# Mutating a minibinder against a DUF302 domain

The surface covered by this binder is a strand and the short helix that follows it in a DUF302 domain-containing protein from Alphaproteobacteria. It mixes hydrophobic side chains with charged groups and exposed backbone. The binder is a helical miniprotein of 76 residues. All structures here are computer models, and every binding outcome is predicted from them rather than measured.

Target: MQPKSTRYQIAVLAMEPLDAAVDRGEDDVHPQTCTETSVTRSIISQRKISVDHIRIECSAKLEDVKATLEKLVPQLDPSIAEMLRNRDREKVEWLQDHGPKLFLFLIRNHGSLLEIVGRPRKAYQYEIGNQITASRMTRHDIRSALYAPLRIVLYEDDRGLAIFEYDRPSSLFGQFADDRVTEVGLELDETLKGVLLRAGDAIG

Starting binder: MSEVEQLIEALRDLREQAEQTTDEDELLNIGWQALQAEDMFQISPDKNDELKAEFEAAYDEVFDVAKEQGAKGRAQ

Here is the predicted structure of the unmutated complex.
């Protein structure tokens, strides 16, 4: 039985049409090759992108860094999720102004299965984000949803010290060439870095 | 029974299953199912502190048993 599909909450607060800059493959079609065929097939387009990969070598041990990170970034409370689902504009604006900038959506223990096969390694994947912040990007370019929430790995080196790795948000979100989206990515760069640096030094 | 309580019962069943095998593939499948239960738990709206503690204990016990059983299988 497959696990349930993601319970990823999609907060569609406001959506604008996507910009016309999206590449639409142009049919180089001879009329005879295009006529009468009712079957359409998916079209694949491919391009390479460059991202800035960030590695933070922390000064504290993994367990202390993990505990500190989980204090600094609150888990998304069901009452907050309900508020967002109800699309209460006043409550959403309150959360923007007074609430946490980042929430823990999911923590996945990637090391647990390795323990079963006798290869213990402490490794955690975090999904960290804010649906209100994400909507500031997806309203301009829905493809932004590909990188929201942010993904970070936390693991330990040979000395037990923590290491964070992640891709810089602005390099991911900047690929869509929309300043409104890139600006949010730049804000996330600093917000995420600040939280991870504080956690990495165990400053709660 | 709430969704979280159902997840806790599933973890207890997985622990019992792990006790009955030293086959590594079966133990990995049990571990995988426990990880899926954790994903569902994290997004569940029905959590309180008591259920959270109970879930975490049941979750840890699955992996404690699976690790021990895996080690037994490798020692043979």
């Amino acid at each position: 039985m497959q696990p349930k599909s993601t319970r990823y909450q999609i907060a569609v607060l406001a959506m604008e049409p996507l910009d016309a800059a999206v590449d639409r493959g142009e049919d180089d079609v001879h009329p005879q090759t295009c006529t009468e065929t009712s079957v359409t097939r998916s079209i694949i387009s491919q391009r390479k992108i460059s991202v800035d990969h960030i590695r933070i070598e922390c000064s504290a041990k993994l367990e202390d860094v993990k505990a500190t990170l989980e204090k600094l970034v609150p888990q998304l409370d069901p009452s907050i999720a309900e508020m967002l689902r109800n699309r209460d504009r006043e409550k959403v604006e309150w959360l923007q102004d007074h609430g946490p900038k980042l929430f823990l959506f999911l923590i996945r223990n990637h090391g647990s299965l390795l323990e079963i096969v006798g290869r213990p390694r402490k490794a955690y994947q975090y999904e960290i984000g804010n649906q209100i912040t994400a909507s500031r990007m997806t309203r301009h370019d829905i493809r932004s949803a590909l990188y929201a929430p942010l993904r970070i790995v936390l693991y330990e080196d040979d000395r037990g010290l923590a290491i964070f790795e992640y891709d810089r948000p602005s390099s991911l979100f900047g690929q869509f060439a929309d300043d409104r989206v890139t600006e949010v990515g730049l804000e996330l760069d600093e917000t995420l870095k600040g939280v991870l640096l504080r956690a990495g030094d165990a400053i709660g | 029974m709430s969704e979280v309580e159902q997840l806790i019962e599933a973890l207890r069943d997985l622990r019992e299953q792990a006790e009955q095998t030293t086959d590594e593939d079966e133990l990995l499948n049990i571990g995988w199912q426990a990880l899926q239960a954790e994903d569902m738990f994290q997004i569940s709206p029905d959590k309180n502190d008591e259920l959270k503690a109970e879930f975490e204990a049941a979750y840890d016990e699955v992996f404690d048993v699976a690790k021990e059983q895996g080690a037994k299988g490798r020692a043979q």

The binder's second helix lays Glu24, Leu28 and Leu35 against a patch formed by target Leu113, Ile116 and Val117. Further along, its Asp39 and Gln42 meet the target strand. Its third helix adds Phe63, Ala66 and Arg74. Each mutant is built on and compared with the baseline, the best design so far.

## F63M

F63M leaves predicted affinity about the same. Phe63, in the binder's third helix, packs against target Ser112 and Ile116, while the flexible methionine keeps only Ser112. The ring's contact with Ile116 seems dispensable, but the baseline keeps phenylalanine.

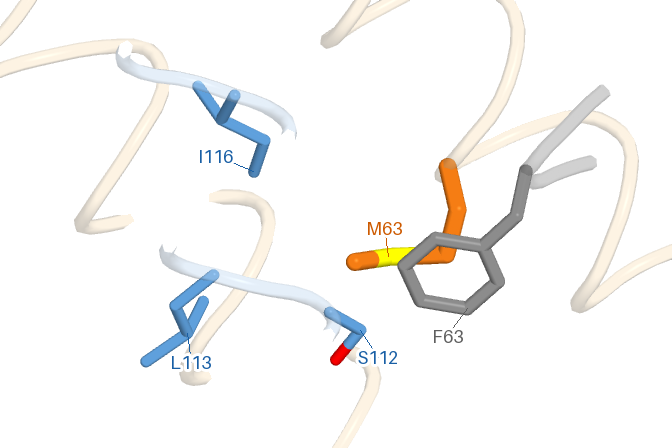
F63M beside target Ser112, Leu113 and Ile116, with the old side chain gray, the new one orange and target residues blue. In every panel, a dashed line is a polar contact in that particular model; only those that persist from model to model count as bonds in the text.

## Q42W/I43E/R74V

With Q42W/I43E/R74V, the modelled interface deteriorates sharply, and no reliable binding arrangement emerges. Binder Gln42 and Arg74 hydrogen-bond to the backbone of target Ile107 and Ile116, respectively. Valine cannot form such a side-chain bond, and tryptophan has a very different shape from glutamine. Binder Glu43 also brings charge near target Leu106. Any of these could contribute.

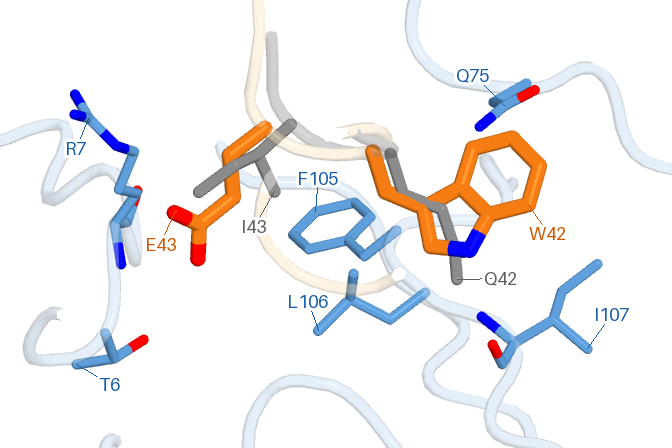
Q42W and I43E, laid onto the baseline pose near target Phe105, Leu106 and Ile107.

## L28D/F63Y/R74S

L28D/F63Y/R74S underperforms badly in silico, with no dependable docking. Binder Leu28 spans target Leu113, Ile116 and Val117, where burying an aspartate would probably be costly. Serine also lacks the reach of binder Arg74, and Tyr63 adds a hydroxyl, so the cause cannot be isolated.

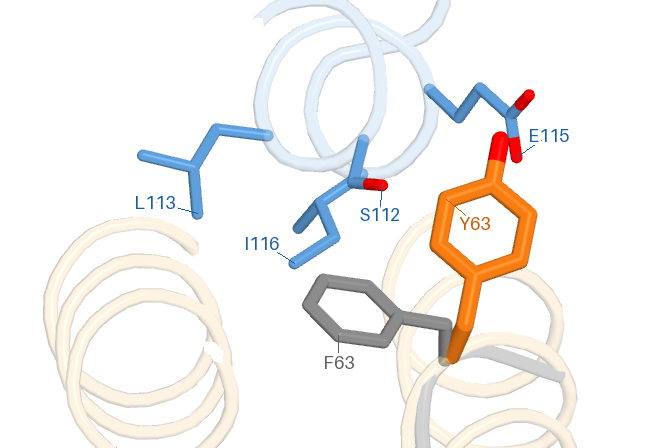
F63Y, laid onto the baseline pose near target Ser112, Leu113, Glu115 and Ile116.

## E24H

E24H is expected to reduce affinity. Histidine, early in the binder's second helix, still rests on target Val117. Binder Lys67 even gains a salt bridge to target Glu115, but binder Arg74 loses its packing against Val117. That indirect loss may outweigh the gain.

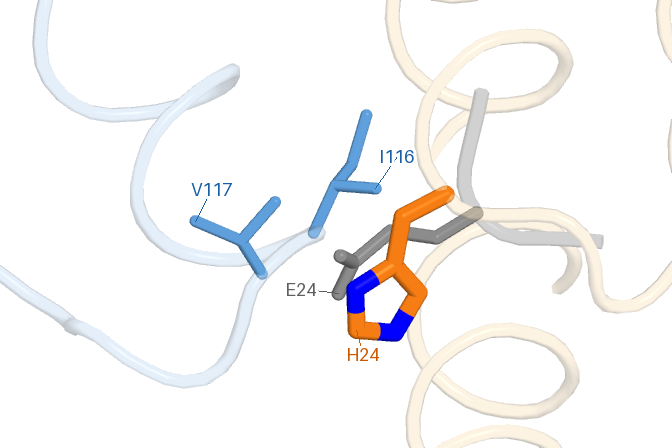
E24H beside target Ile116 and Val117.

## Q42A

Q42A underperforms in silico, and its placement on the target becomes uncertain. Binder Gln42 lies against target Leu106 and hydrogen-bonds to the Ile107 backbone. Alanine has neither the length nor the amide for this role. As a single mutation, it suggests that glutamine helps anchor this end of the interface.

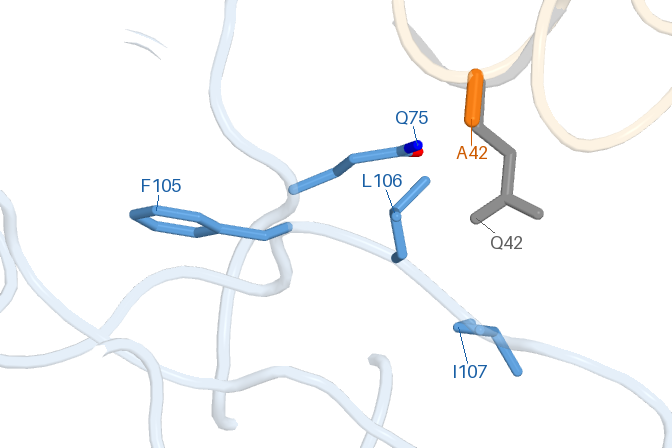
Q42A, laid onto the baseline pose near target Phe105, Leu106 and Ile107.

## Q36H

The modelled interface improves with Q36H, which becomes the baseline. Neither glutamine nor histidine at this second-helix position touches the target consistently. Elsewhere, binder Trp32 now packs against target Leu113, binder Asp39 reaches target Leu106, and binder Lys67 forms a salt bridge with target Glu115. The benefit appears indirect, perhaps from slightly different seating of the helices.

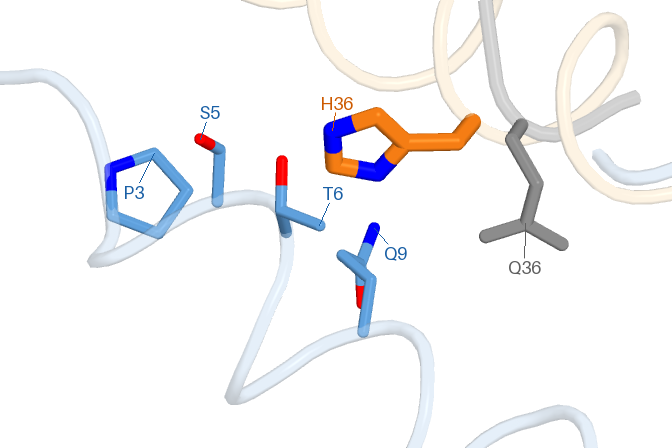
Q36H with target Pro3, Ser5, Thr6 and Gln9.

## G31E/D39F/A66L

G31E/D39F/A66L is expected to reduce affinity greatly, and the binder finds no convincing position. Binder Gly31 lies close to target Leu113 and Ile116, and binder Ala66 sits against Ile116, so larger residues may crowd the target helix. Phenylalanine also cannot keep binder Asp39's salt bridge to target Arg108. These effects cannot be separated here.

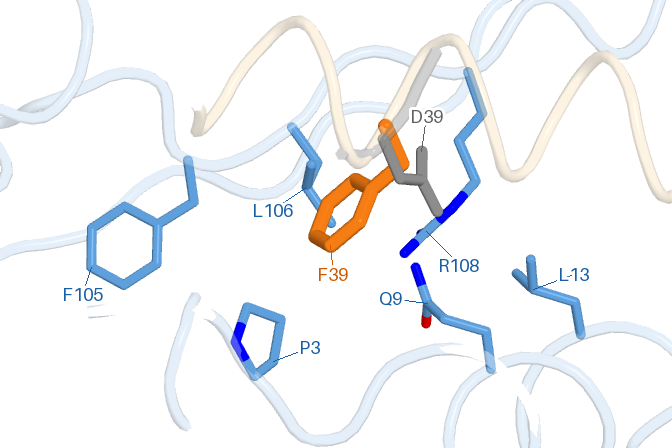
D39F, laid onto the baseline pose near target Phe105, Leu106 and Arg108.

## L35M/D49P/Q69N

L35M/D49P/Q69N outperforms the baseline in silico, and all three mutations are carried forward. Binder Leu35 contacts target Leu113, while the longer, unbranched methionine also reaches Arg108 and Asn109 on the strand. Positions 49 and 69, in the binder's third helix, have no lasting target contact before or after. Met35 is a plausible source of the gain, though it is not tested alone.

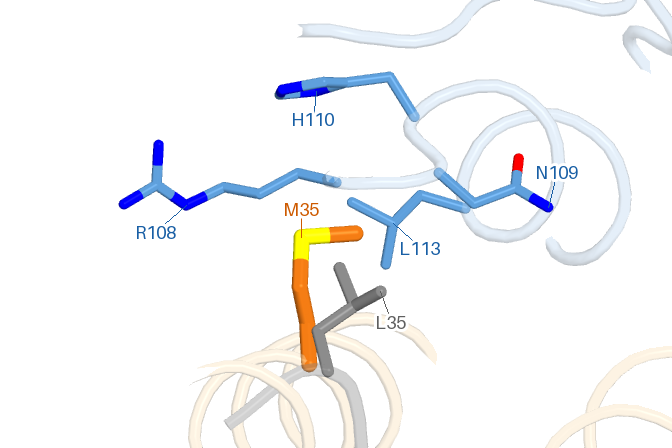
L35M beside target Arg108, Asn109, His110 and Leu113.

## I43Q

Predicted affinity holds steady with I43Q. Ile43, late in the binder's second helix, only grazes target Phe105 and Leu106, whereas glutamine packs against Leu106. The closer contact brings no clear benefit, and isoleucine stays.

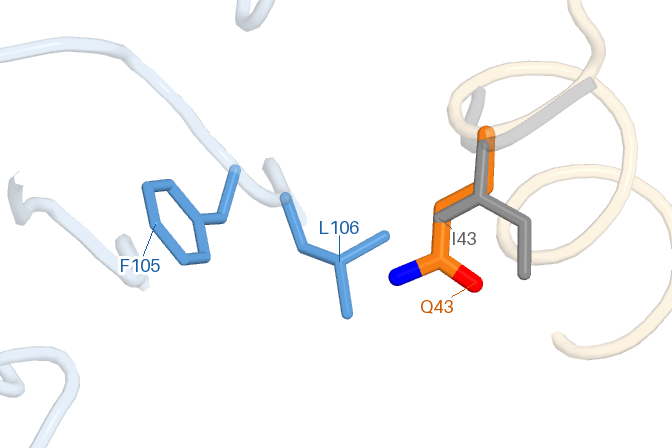
I43Q beside target Phe105 and Leu106.

## E38M

E38M is expected to enhance affinity and joins the baseline. Glu38, in the binder's second helix, just brushes target Ile107, and methionine makes no persistent contact, so the contacts do not explain the gain. Removing an unpaired charge near the interface might help, as might methionine's preference for helices.

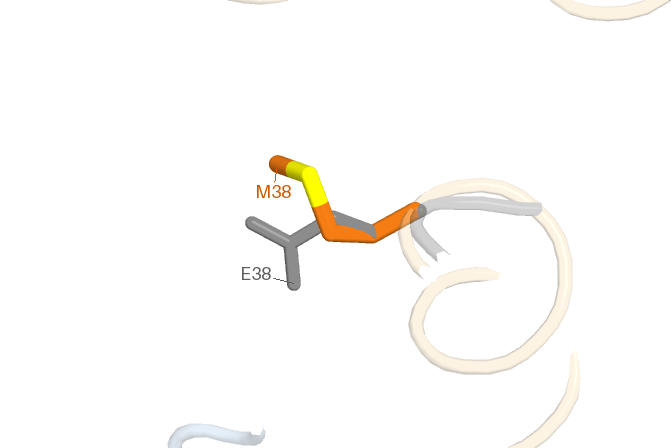
E38M, with the old binder laid onto the new pose and no target residue close enough to be drawn.

## F63M on the updated baseline

F63M again performs on a par with the baseline in silico. Binder Phe63 now touches target Ser112, Leu113 and Ile116. Methionine retains only Ser112, and the binder shifts on the target. The position appears to tolerate either hydrophobic residue, and phenylalanine remains.

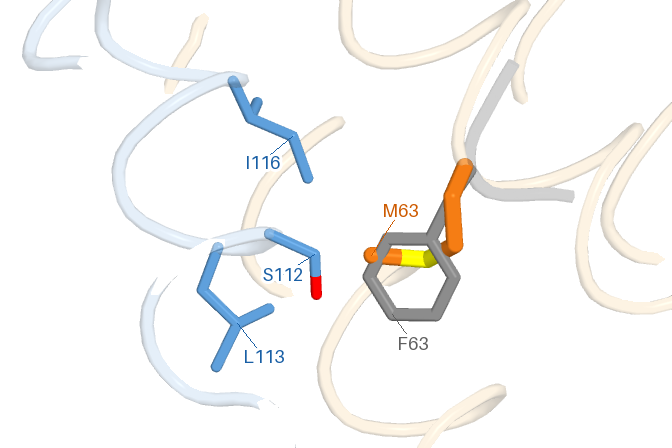
F63M on the updated baseline, beside target Ser112, Leu113 and Ile116.

## L27Y/M35A/R74H

The modelled interface deteriorates severely with L27Y/M35A/R74H, leaving no trustworthy complex. Alanine cannot span target Arg108, Asn109 and Leu113 as binder Met35 does. Histidine may be too short to replace binder Arg74 at the target Ile116 backbone, while binder Tyr27 adds bulk where leucine only skims Ile116. Their individual costs are unknown.

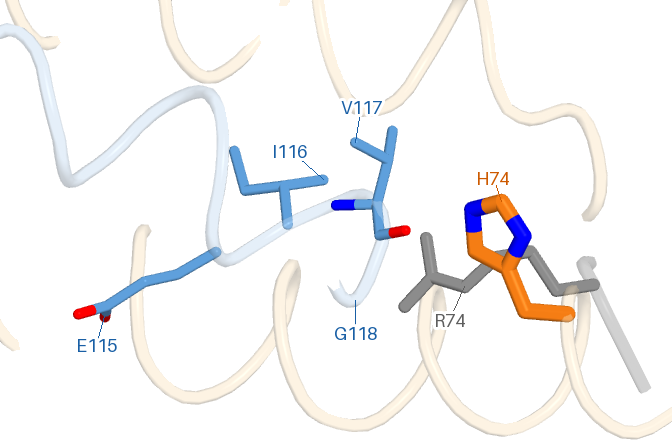
R74H with target Glu115, Ile116, Val117 and Gly118.

## R12E

R12E makes no appreciable difference in silico and is not kept. Neither residue at this position in the binder's first helix engages the target, which probably explains why a charge reversal is tolerated.

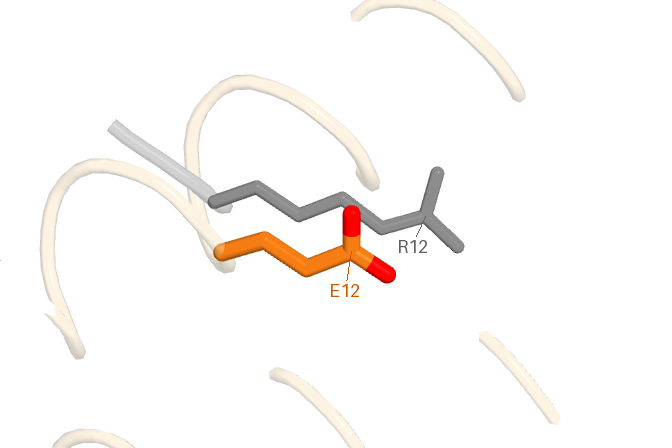
R12E, with no target residue close enough to be drawn.

## L27N/A66K/K67A

A large drop in affinity is predicted for L27N/A66K/K67A, whose binding mode is unresolved. Binder Lys67 packs against target Glu115 and pairs with its charge, a role alanine cannot fill. Lysine at binder position 66 is a poor substitute in principle, since that site faces hydrophobic Ile116 on the target. Binder Asn27 adds further polarity nearby, and all three may matter.

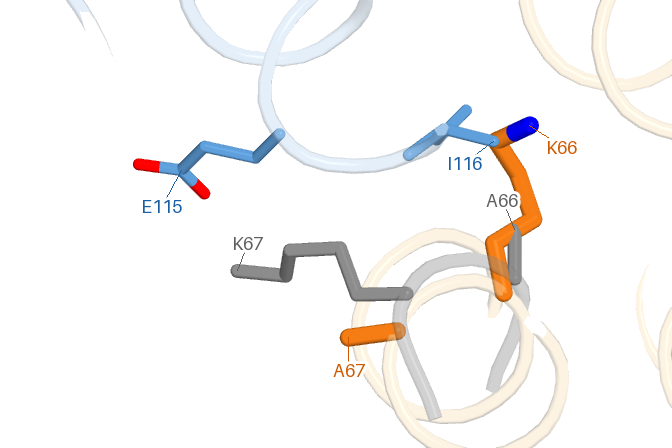
K67A and A66K, laid onto the baseline pose near target Glu115 and Ile116.

## L27M/M35D/Q42I

L27M/M35D/Q42I heavily underperforms the baseline in silico and yields no credible placement. L27M is chemically mild, but binder Asp35 puts a short, charged side chain where methionine covers target Leu113. Binder Ile42 also lacks the amide to bond with the target Ile107 backbone. That loss echoes Q42A, although no mutation is isolated here.

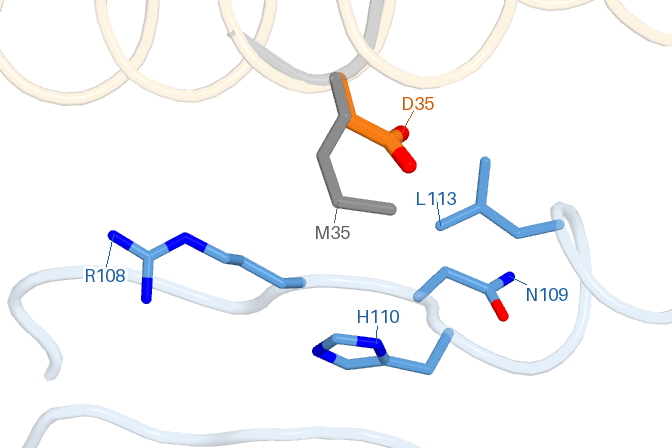
M35D, laid onto the baseline pose near target Arg108, Asn109, His110 and Leu113.

## I43Q on the updated baseline

The modelled interface is once more no better or worse with I43Q. As before, the binder's glutamine trades light contact with target Phe105 and Leu106 for firmer packing on Leu106. This rim position seems to contribute little with either residue, and Ile43 stays.

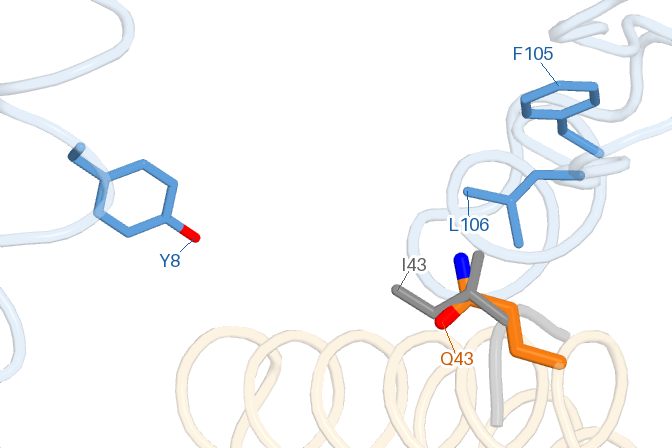
I43Q on the updated baseline, beside target Tyr8, Phe105 and Leu106.

## E54R

E54R is expected to leave affinity essentially unchanged, so the baseline stands. This site in the binder's third helix makes no regular target contact with either charge.

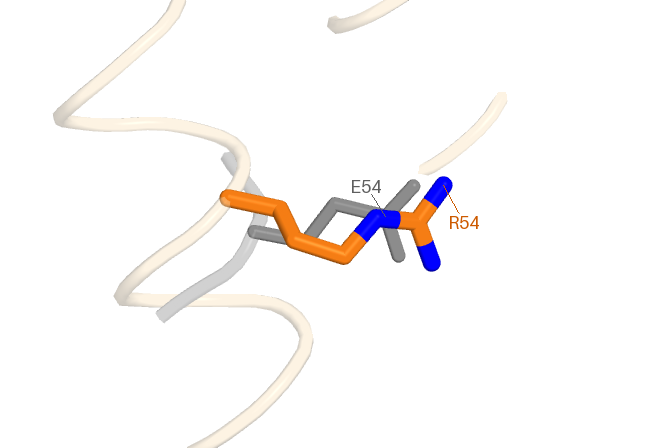
E54R, with no target residue close enough to be drawn.

## G31F

With G31F, the modelled interface deteriorates drastically. Binder Gly31 scarcely meets target Leu113 and Ile116, whereas phenylalanine packs against Ser112 and Ile116 and the binder shifts. Binder Phe63 gains contact with target Glu115, but binder Lys67 loses its packing there, and binder Met35 loses target Arg108 and Asn109. Glycine probably lets the helices approach closely, which also fits the result for the mutant containing G31E.

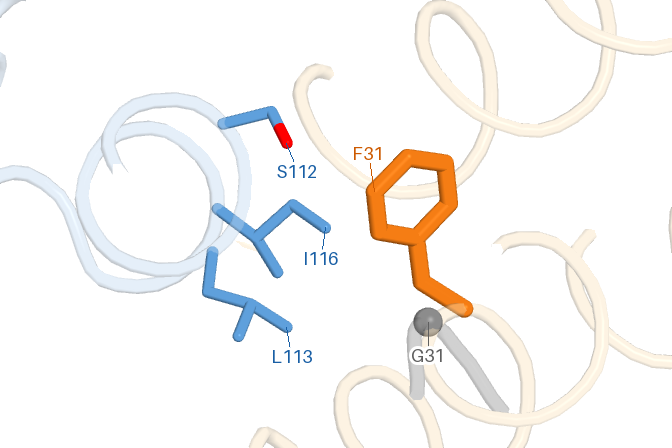
G31F beside target Ser112, Leu113 and Ile116.

## The resulting design

The best design carries L35M/Q36H/E38M/D49P/Q69N. It far outperforms the starting binder in silico, and its interface is predicted with confidence.

Final binder: MSEVEQLIEALRDLREQAEQTTDEDELLNIGWQAMHAMDMFQISPDKNPELKAEFEAAYDEVFDVAKENGAKGRAQ

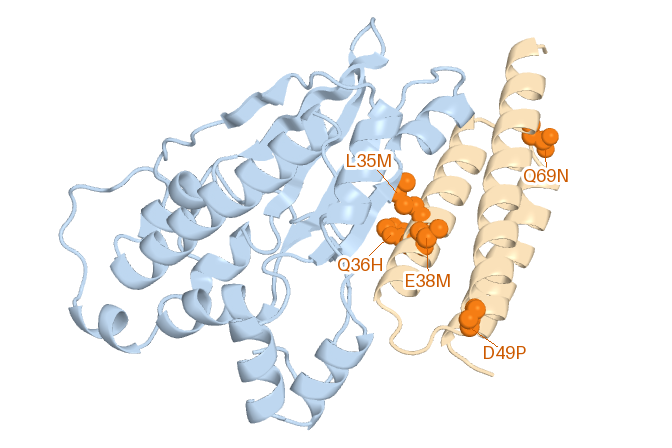
The final complex, with the target pale blue, the binder pale orange and side chains that differ from the start shown as orange spheres.

## What this target wants

The predictions favor hydrophobic cover for the target helix around Leu113, Ile116 and Val117, supplied by binder Leu28, Trp32, Met35 and Phe63. Met35 also reaches the strand, and position 63 accepts methionine. Small residues appear to suit the close approach to Ile116, with glycine at binder position 31 and, less certainly, alanine at 66.

Polar partners surround this core. Binder Gln42 and Arg74 bond to the target backbone at Ile107 and Ile116, while binder Asp39 and Lys67 complement target Arg108 and Glu115. Of these, only Gln42 is tested alone. At the edges, binder Pro45 rests on target Pro78, and binder Glu24 is preferred to histidine beside target Val117. Binder His36 and Met38 are favored despite lacking steady target contacts.

The models argue against bulk at binder position 31 and against removing Gln42. Combined mutations also suggest avoiding charge on the hydrophobic patch and the loss of polar partners. Extra contact alone does not ensure higher predicted affinity, especially when it displaces the rest of the interface.